A tryptophan on a loop near the end of the target is the most distinctive residue of this site, which also offers prolines, leucines and charged side chains. The target is a DUF501 domain-containing protein from Actinomycetota, possibly just one domain of it.

Target sequence: MPRSCARRDDLGWSSPASASSSSRESKRGTVLGIRSGGMEDEAVVARQLGRPPRAFRRVAVRCPYGRPAVSEQWPRDEAGAPFPTTFYITCPQLVAAISRLEAAGGVERWTQAVRDDPVLVESLERANEEQRRLRPELPGGIGGSTRSGSLKCLHAHAAFALARPGYELGERILAELDALWPDSRCCTA

The starting design is a 67-residue minibinder: MSEELSAFDKIMIKQMGIMSRETAVQWIVGRLYWNGEVPPEELEEAAEEYYDRLLRRYRELKAEAEQ

Folding the sequences together gives this model.
Amino acid sequence: MPRSCARRDDLGWSSPASASSSSRESKRGTVLGIRSGGMEDEAVVARQLGRPPRAFRRVAVRCPYGRPAVSEQWPRDEAGAPFPTTFYITCPQLVAAISRLEAAGGVERWTQAVRDDPVLVESLERANEEQRRLRPELPGGIGGSTRSGSLKCLHAHAAFALARPGYELGERILAELDALWPDSRCCTA
Amino acid sequence: MSEELSAFDKIMIKQMGIMSRETAVQWIVGRLYWNGEVPPEELEEAAEEYYDRLLRRYRELKAEAEQ
């Protein structure tokens, strides 16, 4: 089997902690003696967001400095309520950079770009199908889109492209940024 | 042909100065897998070749910017 996204450290993915349900994120203030990447990662993500992450499952993407950048969410939160966002940007610099695109009219501009470009339409439809495959129990597309080519935000599409390289719309959004990451260590989160 | 950089290429090049080869190759493997253009047993070799092309392009762009 090829070593695609499953790097050698992913062998630790099946570590002892993955078999124990009591260590599963631990979303309840599990004792500090439990050492899994999920517990430390969740705490860092909470600092990045300024709040406990809802439905946090794991870090899907790390920045080049090793900090969380995109989290993956469970389809339902701890109360069983639906959580439709599969991939969520947690890096504050990246959130701010994309928010600046949105403030400059980026949602309307990219909505029009999708309408004008069959490549973007096809890529969005394919990504929405992957979103539904990941969350078969929940309806809807990336970012809560109700139809192909209608965007509600840019953050969800950028997050999806980081977690699933090859998503053209999200990649084009990211390519507009001057930089994805700072030249040196990002925030201390 | 005059090779325009894809959006993916641009994203990779923006990170090339701070991203390890190993990490970058894993991103490229994921992209090739997602697109389905490469048989699974060839993914790693194809991704290494892709990375070498991007690295060459990055070095060219960096050299041009320094002049």

All structures here are predicted, and every verdict on binding is computed from their interfaces rather than measured. Each round mutates the working design, the best binder so far. Mutated residues are always the binder's, and the partners they touch are the target's.

The first round makes T23E in helix 2, where Thr23 has no lasting contact with the target. The variant and the working design are predicted to bind about equally: true or false? False; the variant is predicted to bind worse and is dropped. Glu23 only grazes the target's Pro64, while the binder's Lys14 stops nestling against Ala175 and its Gln15 gains Leu180. These small changes do not clearly explain the decline.

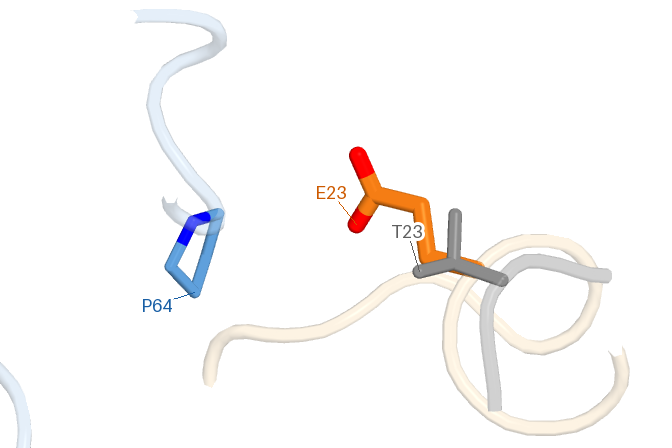
T23E beside the target's Pro64, with the old side chain gray, the new one orange and target residues blue, as in all the close-ups. Each close-up shows one of several predicted models, with close polar atoms joined by dashes; only those that persist from model to model count as bonds in the text.

Next come A7V, F8V and P40M. In helix 1, Ala7 rests against the target's Glu171 and Arg172, and Phe8 against Pro165 and Glu171; Pro40, in helix 3, has no regular partner. Keep or toss? Toss; predicted binding is far worse, and the variant cannot be placed reliably. Crowding at position 7 or losing the ring at 8 could be responsible.

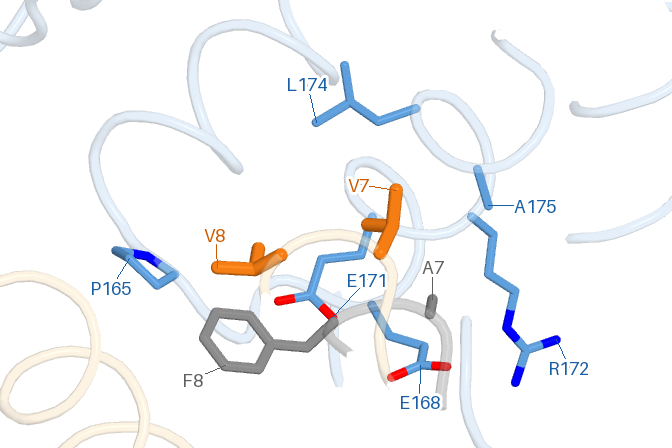
A7V and F8V near the target's Pro165, Glu171 and Arg172.

Q26N shortens a helix 2 side chain that makes no consistent contact. Which way does predicted affinity move? Neither way, so Gln26 stays. Asn26 also finds no partner, as might be expected of a similar amide outside the interface.

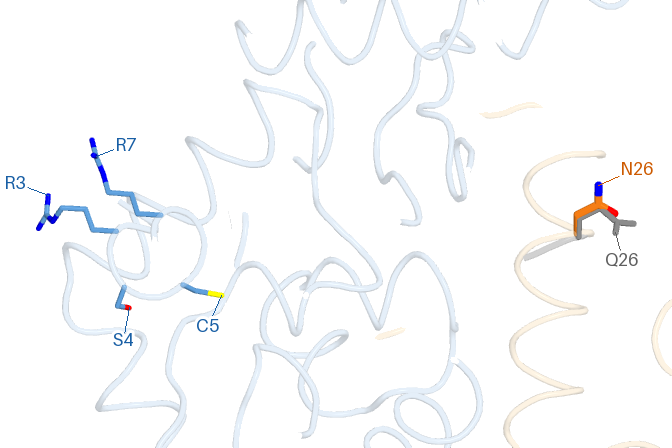
Q26N with the target's Arg3, Ser4, Cys5 and Arg7.

Now take I11V, I18V and N35D. Ile11, in helix 1, lies against the target's Glu171, Leu174, Ala175 and Leu180; Ile18, in the following loop, meets Pro64, Tyr65 and Trp181; Asn35, in helix 2, brushes Arg126 and Gly166. Is it true that modelled binding stays about level? No; it improves, and this becomes the working design.

Val11 gives up Leu180, Val18 touches Pro64 and Asp183, and Asp35 brushes only Arg126. As the binder resettles, its Lys14 and Gln15 reach Leu180, and Lys14 hydrogen-bonds to the Ala175 backbone. Smaller side chains may let helix 1 sit closer, though no mutation can be credited alone.

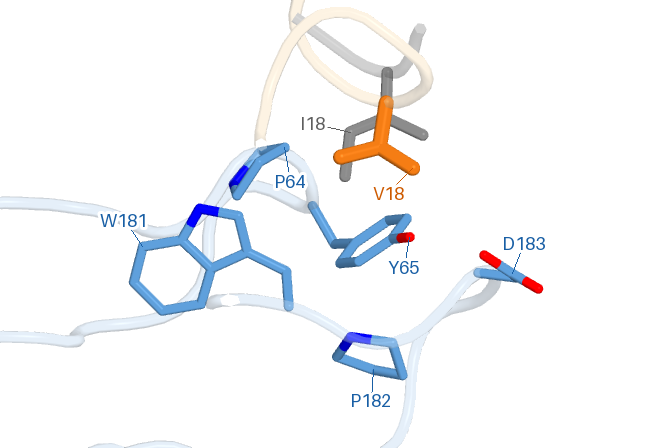
I18V near the target's Pro64, Tyr65, Trp181 and Asp183.

The next round combines F8H, Q15S and M19E. Phe8 leans on the target's Pro165 and Glu171. Gln15, also in helix 1, lies along Leu180 and Trp181 and hydrogen-bonds to the latter, while the loop's Met19 grazes Pro64. Worth keeping? No; predicted binding is far worse. The binder shifts, leaving His8 just skimming Glu171 and Lys14 parted from Leu180. Ser15 retains only the hydrogen bond, and Glu19 settles against Pro64. Lost nonpolar contact is a plausible cause.

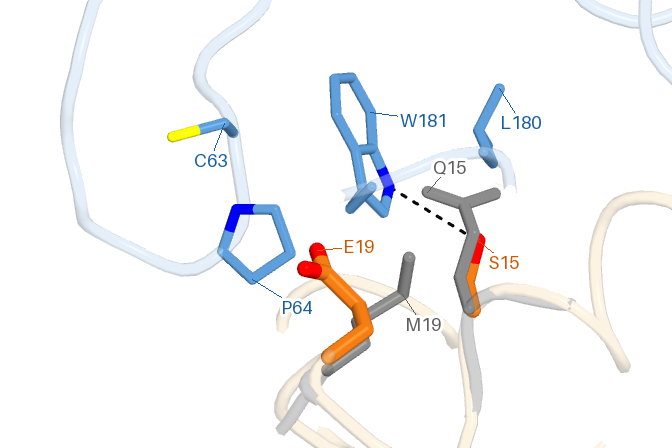
Q15S and M19E near the target's Pro64, Leu180 and Trp181.

F8M alone replaces the ring touching the target's Pro165 and Glu171 with a flexible chain. Where does predicted affinity go? Sharply down, so Phe8 stays. The binder docks differently, and Met8 reaches Glu171 but not Pro165. Proline often stacks well with aromatic rings, so hydrophobicity alone is probably insufficient here.

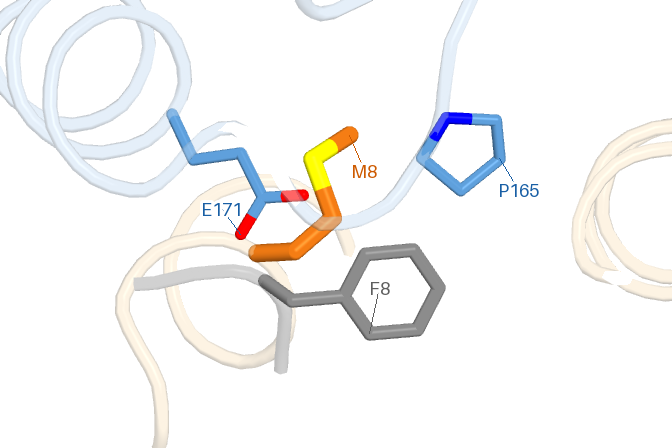
F8M with the target's Pro165 and Glu171.

Consider A7G, F8H and D35E. Ala7 and Phe8 together cover the target's Pro165, Glu171 and Arg172, and Asp35 lightly touches Arg126. Predicted binding is about unchanged: true or false? False; it is far worse, with no dependable docking, and the variant is discarded. Glycine may loosen helix 1, and histidine is a smaller, more polar ring than phenylalanine.

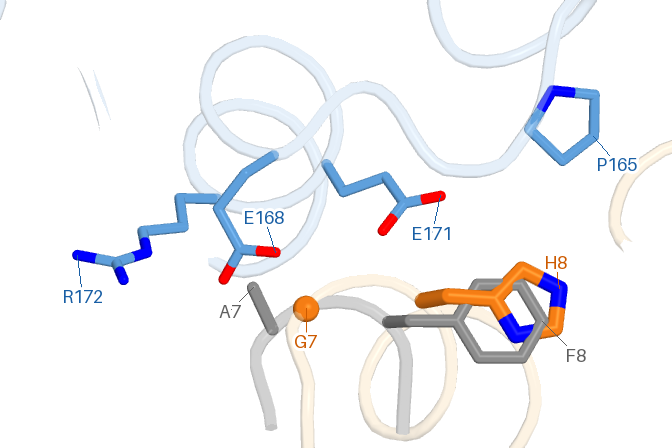
A7G and F8H near the target's Pro165, Glu171 and Arg172.

Then come M12Q, R31K and D52A. Met12 in helix 1 and Asp52 in helix 3 have no regular partners. Arg31, in helix 2, touches the target's Pro165 and Gly166 and forms a salt bridge with Glu171. Toss or keep? Keep; predicted binding improves, and all three carry forward.

Lys31 holds only Pro165, while Gln12 and Ala52 remain out of contact. The binder adjusts its seat, bringing its Val11 onto Leu180. That nonpolar contact may help, but the cause is not isolated. The salt bridge appears dispensable.

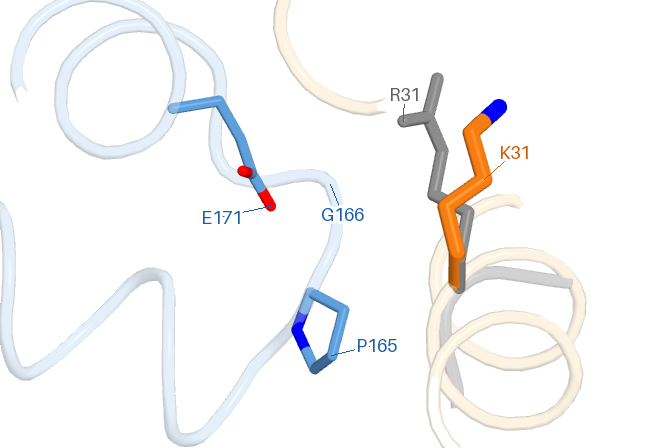
R31K near the target's Pro165, Gly166 and Glu171.

The following round makes F8Y, K14A and D35R. Phe8 meets the target's Pro165 and Glu171, and Asp35 skims Arg126. Lys14 lies across Ala175 and Leu180, hydrogen-bonding to the backbone of Ala175 and Leu177. Does predicted affinity rise, fall or hold? It falls steeply, no convincing complex emerges, and the variant is dropped. Alanine cannot supply lysine's hydrogen bonds, tyrosine adds a hydroxyl that may not fit, and Arg35 could repel Arg126.

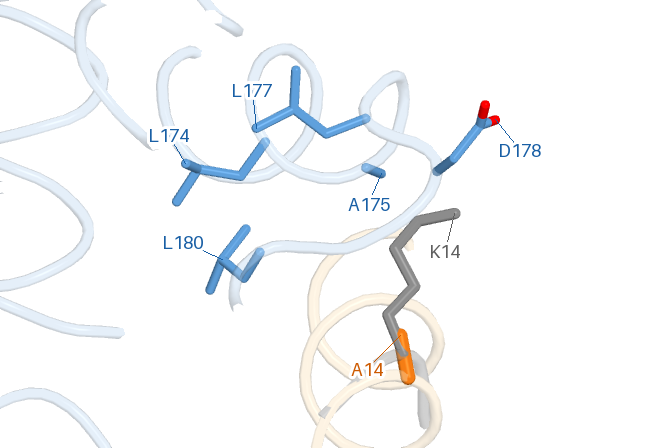
K14A near the target's Ala175, Leu177 and Leu180.

Take F8I, Q15E and G30P. Phe8 sits on the target's Pro165 and Glu171, Gln15 on Leu180 and Trp181, and Gly30, in helix 2, just reaches Pro165. Is it true that the variant is predicted to match the working design? No; it does far worse and is set aside, its placement uncertain. Besides the lost ring and added charge, a proline within helix 2 may disrupt the fold.

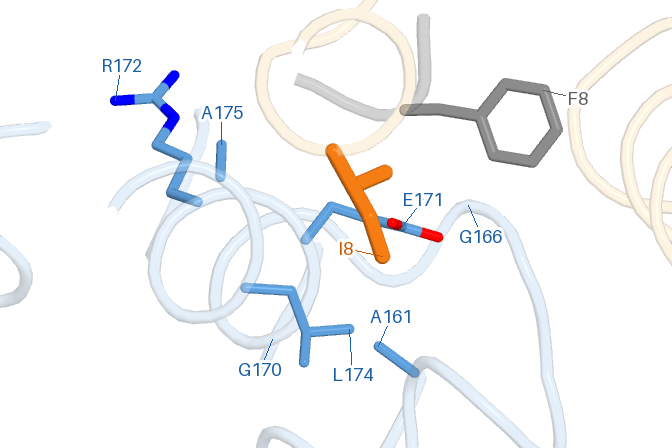
F8I, overlaid on the working design's pose, near the target's Gly166, Glu171 and Leu174.

W27R changes a helix 2 tryptophan that now rests against the target's Val61, Leu162 and Pro165. Keep it or toss it? Keep; predicted binding improves, and Arg27 joins the working design. It stays against Pro165 and hydrogen-bonds to the Leu162 backbone. Arginine probably suits this spot because its long stem can lie along proline while its tip reaches a carbonyl.

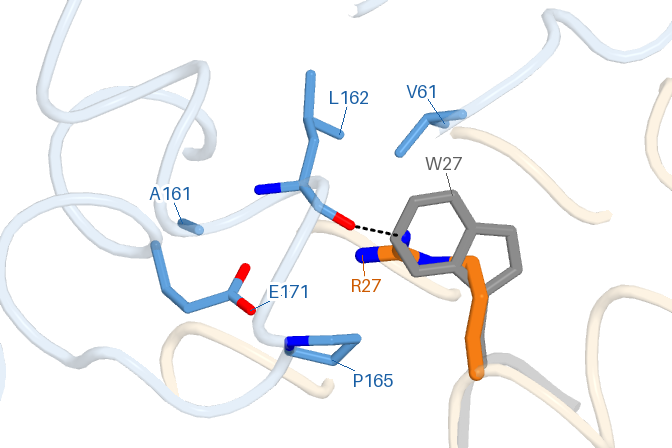
W27R near the target's Val61, Leu162 and Pro165.

Now try A7E, R27M and K31Q. Ala7 adjoins the target's Glu171 and Arg172, Arg27 bonds to the Leu162 backbone, and both Arg27 and Lys31 touch Pro165. In which direction is affinity expected to shift? Far downward, with no trustworthy arrangement, so the variant goes. Methionine cannot make arginine's hydrogen bond, and adding a negative charge while removing positive ones near Glu171 may also hurt.

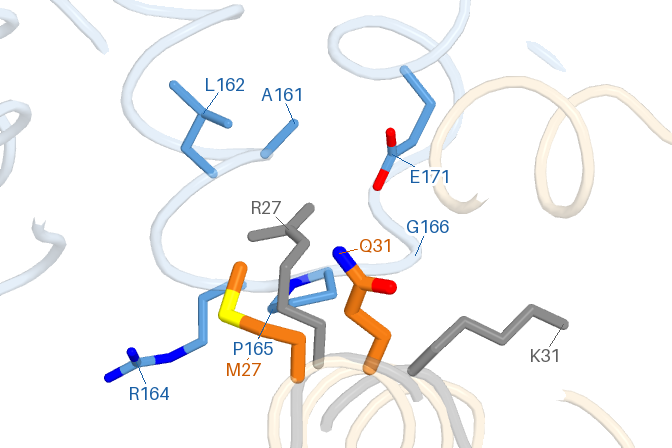
R27M and K31Q, overlaid on the working design's pose, near the target's Leu162, Pro165 and Glu171.

F8L, K10D and Q15E all fall in helix 1. Phe8 contacts the target's Pro165 and Glu171, Lys10 grazes Ala175, and Gln15 engages Leu180 and Trp181. Modelled binding holds about steady: true or false? False; it is far worse, the binder's position is unresolved, and the mutations are dropped. Leucine lacks a flat face, and the new acids may be unwelcome near the target's Glu171 and Asp178.

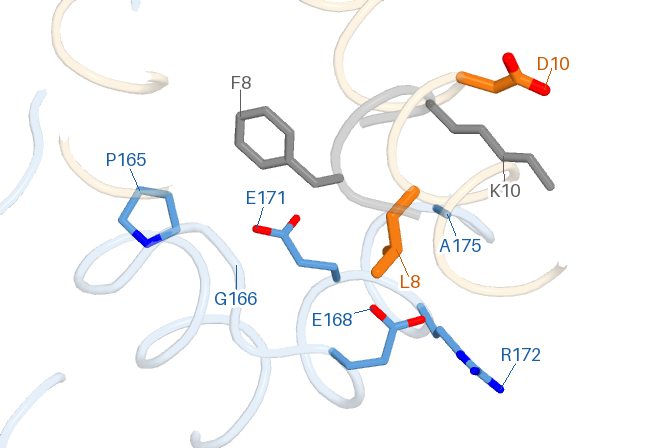
F8L and K10D, overlaid on the working design's pose, near the target's Pro165, Glu171 and Ala175.

F8N puts a small amide in place of the ring against the target's Pro165 and Glu171. Does it earn a place? No; predicted binding is far worse, and no credible docking remains. This single mutation, like F8M, suggests that the broad nonpolar ring anchors helix 1.

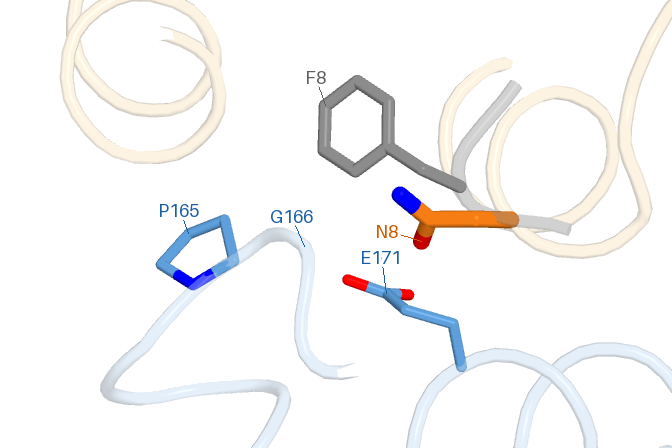
F8N, overlaid on the working design's pose, with the target's Pro165, Gly166 and Glu171.

Consider K14Y, Q15Y and W34F. Lys14 and Gln15 hydrogen-bond to the target's Leu177 backbone and Trp181, respectively, and both touch Leu180. Trp34, in helix 2, lies among Arg126, Ala127, Glu130, Arg164, Gly166 and Tyr167, with hydrogen bonds to Arg126 and the Gly166 backbone. Up, down or level for predicted affinity? Far down, without a reliable complex, so the working design stands. Phenylalanine lacks tryptophan's ring NH, and the tyrosines may crowd the target's loop; their effects cannot be separated.

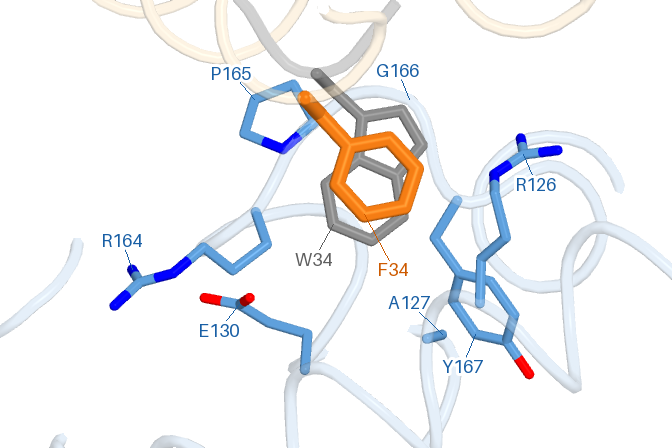
W34F among the target's Arg126, Glu130, Arg164, Gly166 and Tyr167.

The best design carries I11V, M12Q, I18V, W27R, R31K, N35D and D52A. It is predicted to bind far better than the start, with a confidently modelled interface.

Final sequence: MSEELSAFDKVQIKQMGVMSRETAVQRIVGKLYWDGEVPPEELEEAAEEYYARLLRRYRELKAEAEQ

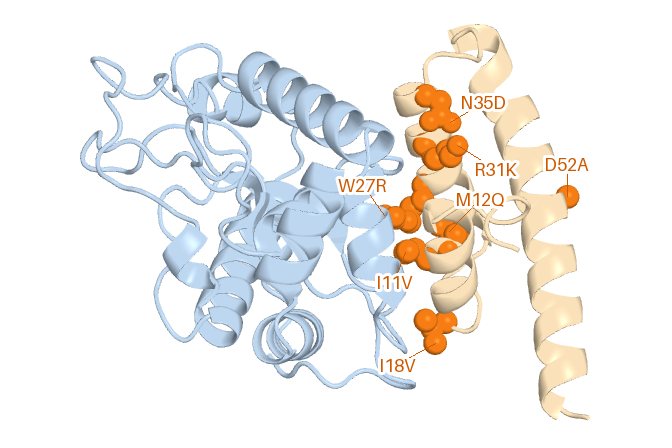
The whole final complex, with the target pale blue, the binder pale orange and side chains that differ from the start as orange spheres.

The predictions favor phenylalanine at binder position 8, against the target's Pro165 and Glu171, and arginine at 27, reaching the Leu162 backbone. Single mutations support both choices.

Other preferences rest on combined mutations and contacts. The binder does well with a small Ala7, Val11 against the target's Leu174, Ala175 and Leu180, and Val18 against Pro64, Tyr65 and Trp181. Its Lys14 and Gln15 provide long side chains that both cover and hydrogen-bond to the loop around Leu180. On helix 2, Lys31 touches Pro165, and Trp34 fills the space between Arg126 and Gly166.

Above all, the predictions argue against replacing Phe8, since every variant lacking it fares far worse. They also disfavor glutamate at 23 and, less certainly, new acids along helix 1, proline within helix 2, and removing the hydrogen-bonding side chains at 14, 27 and 34.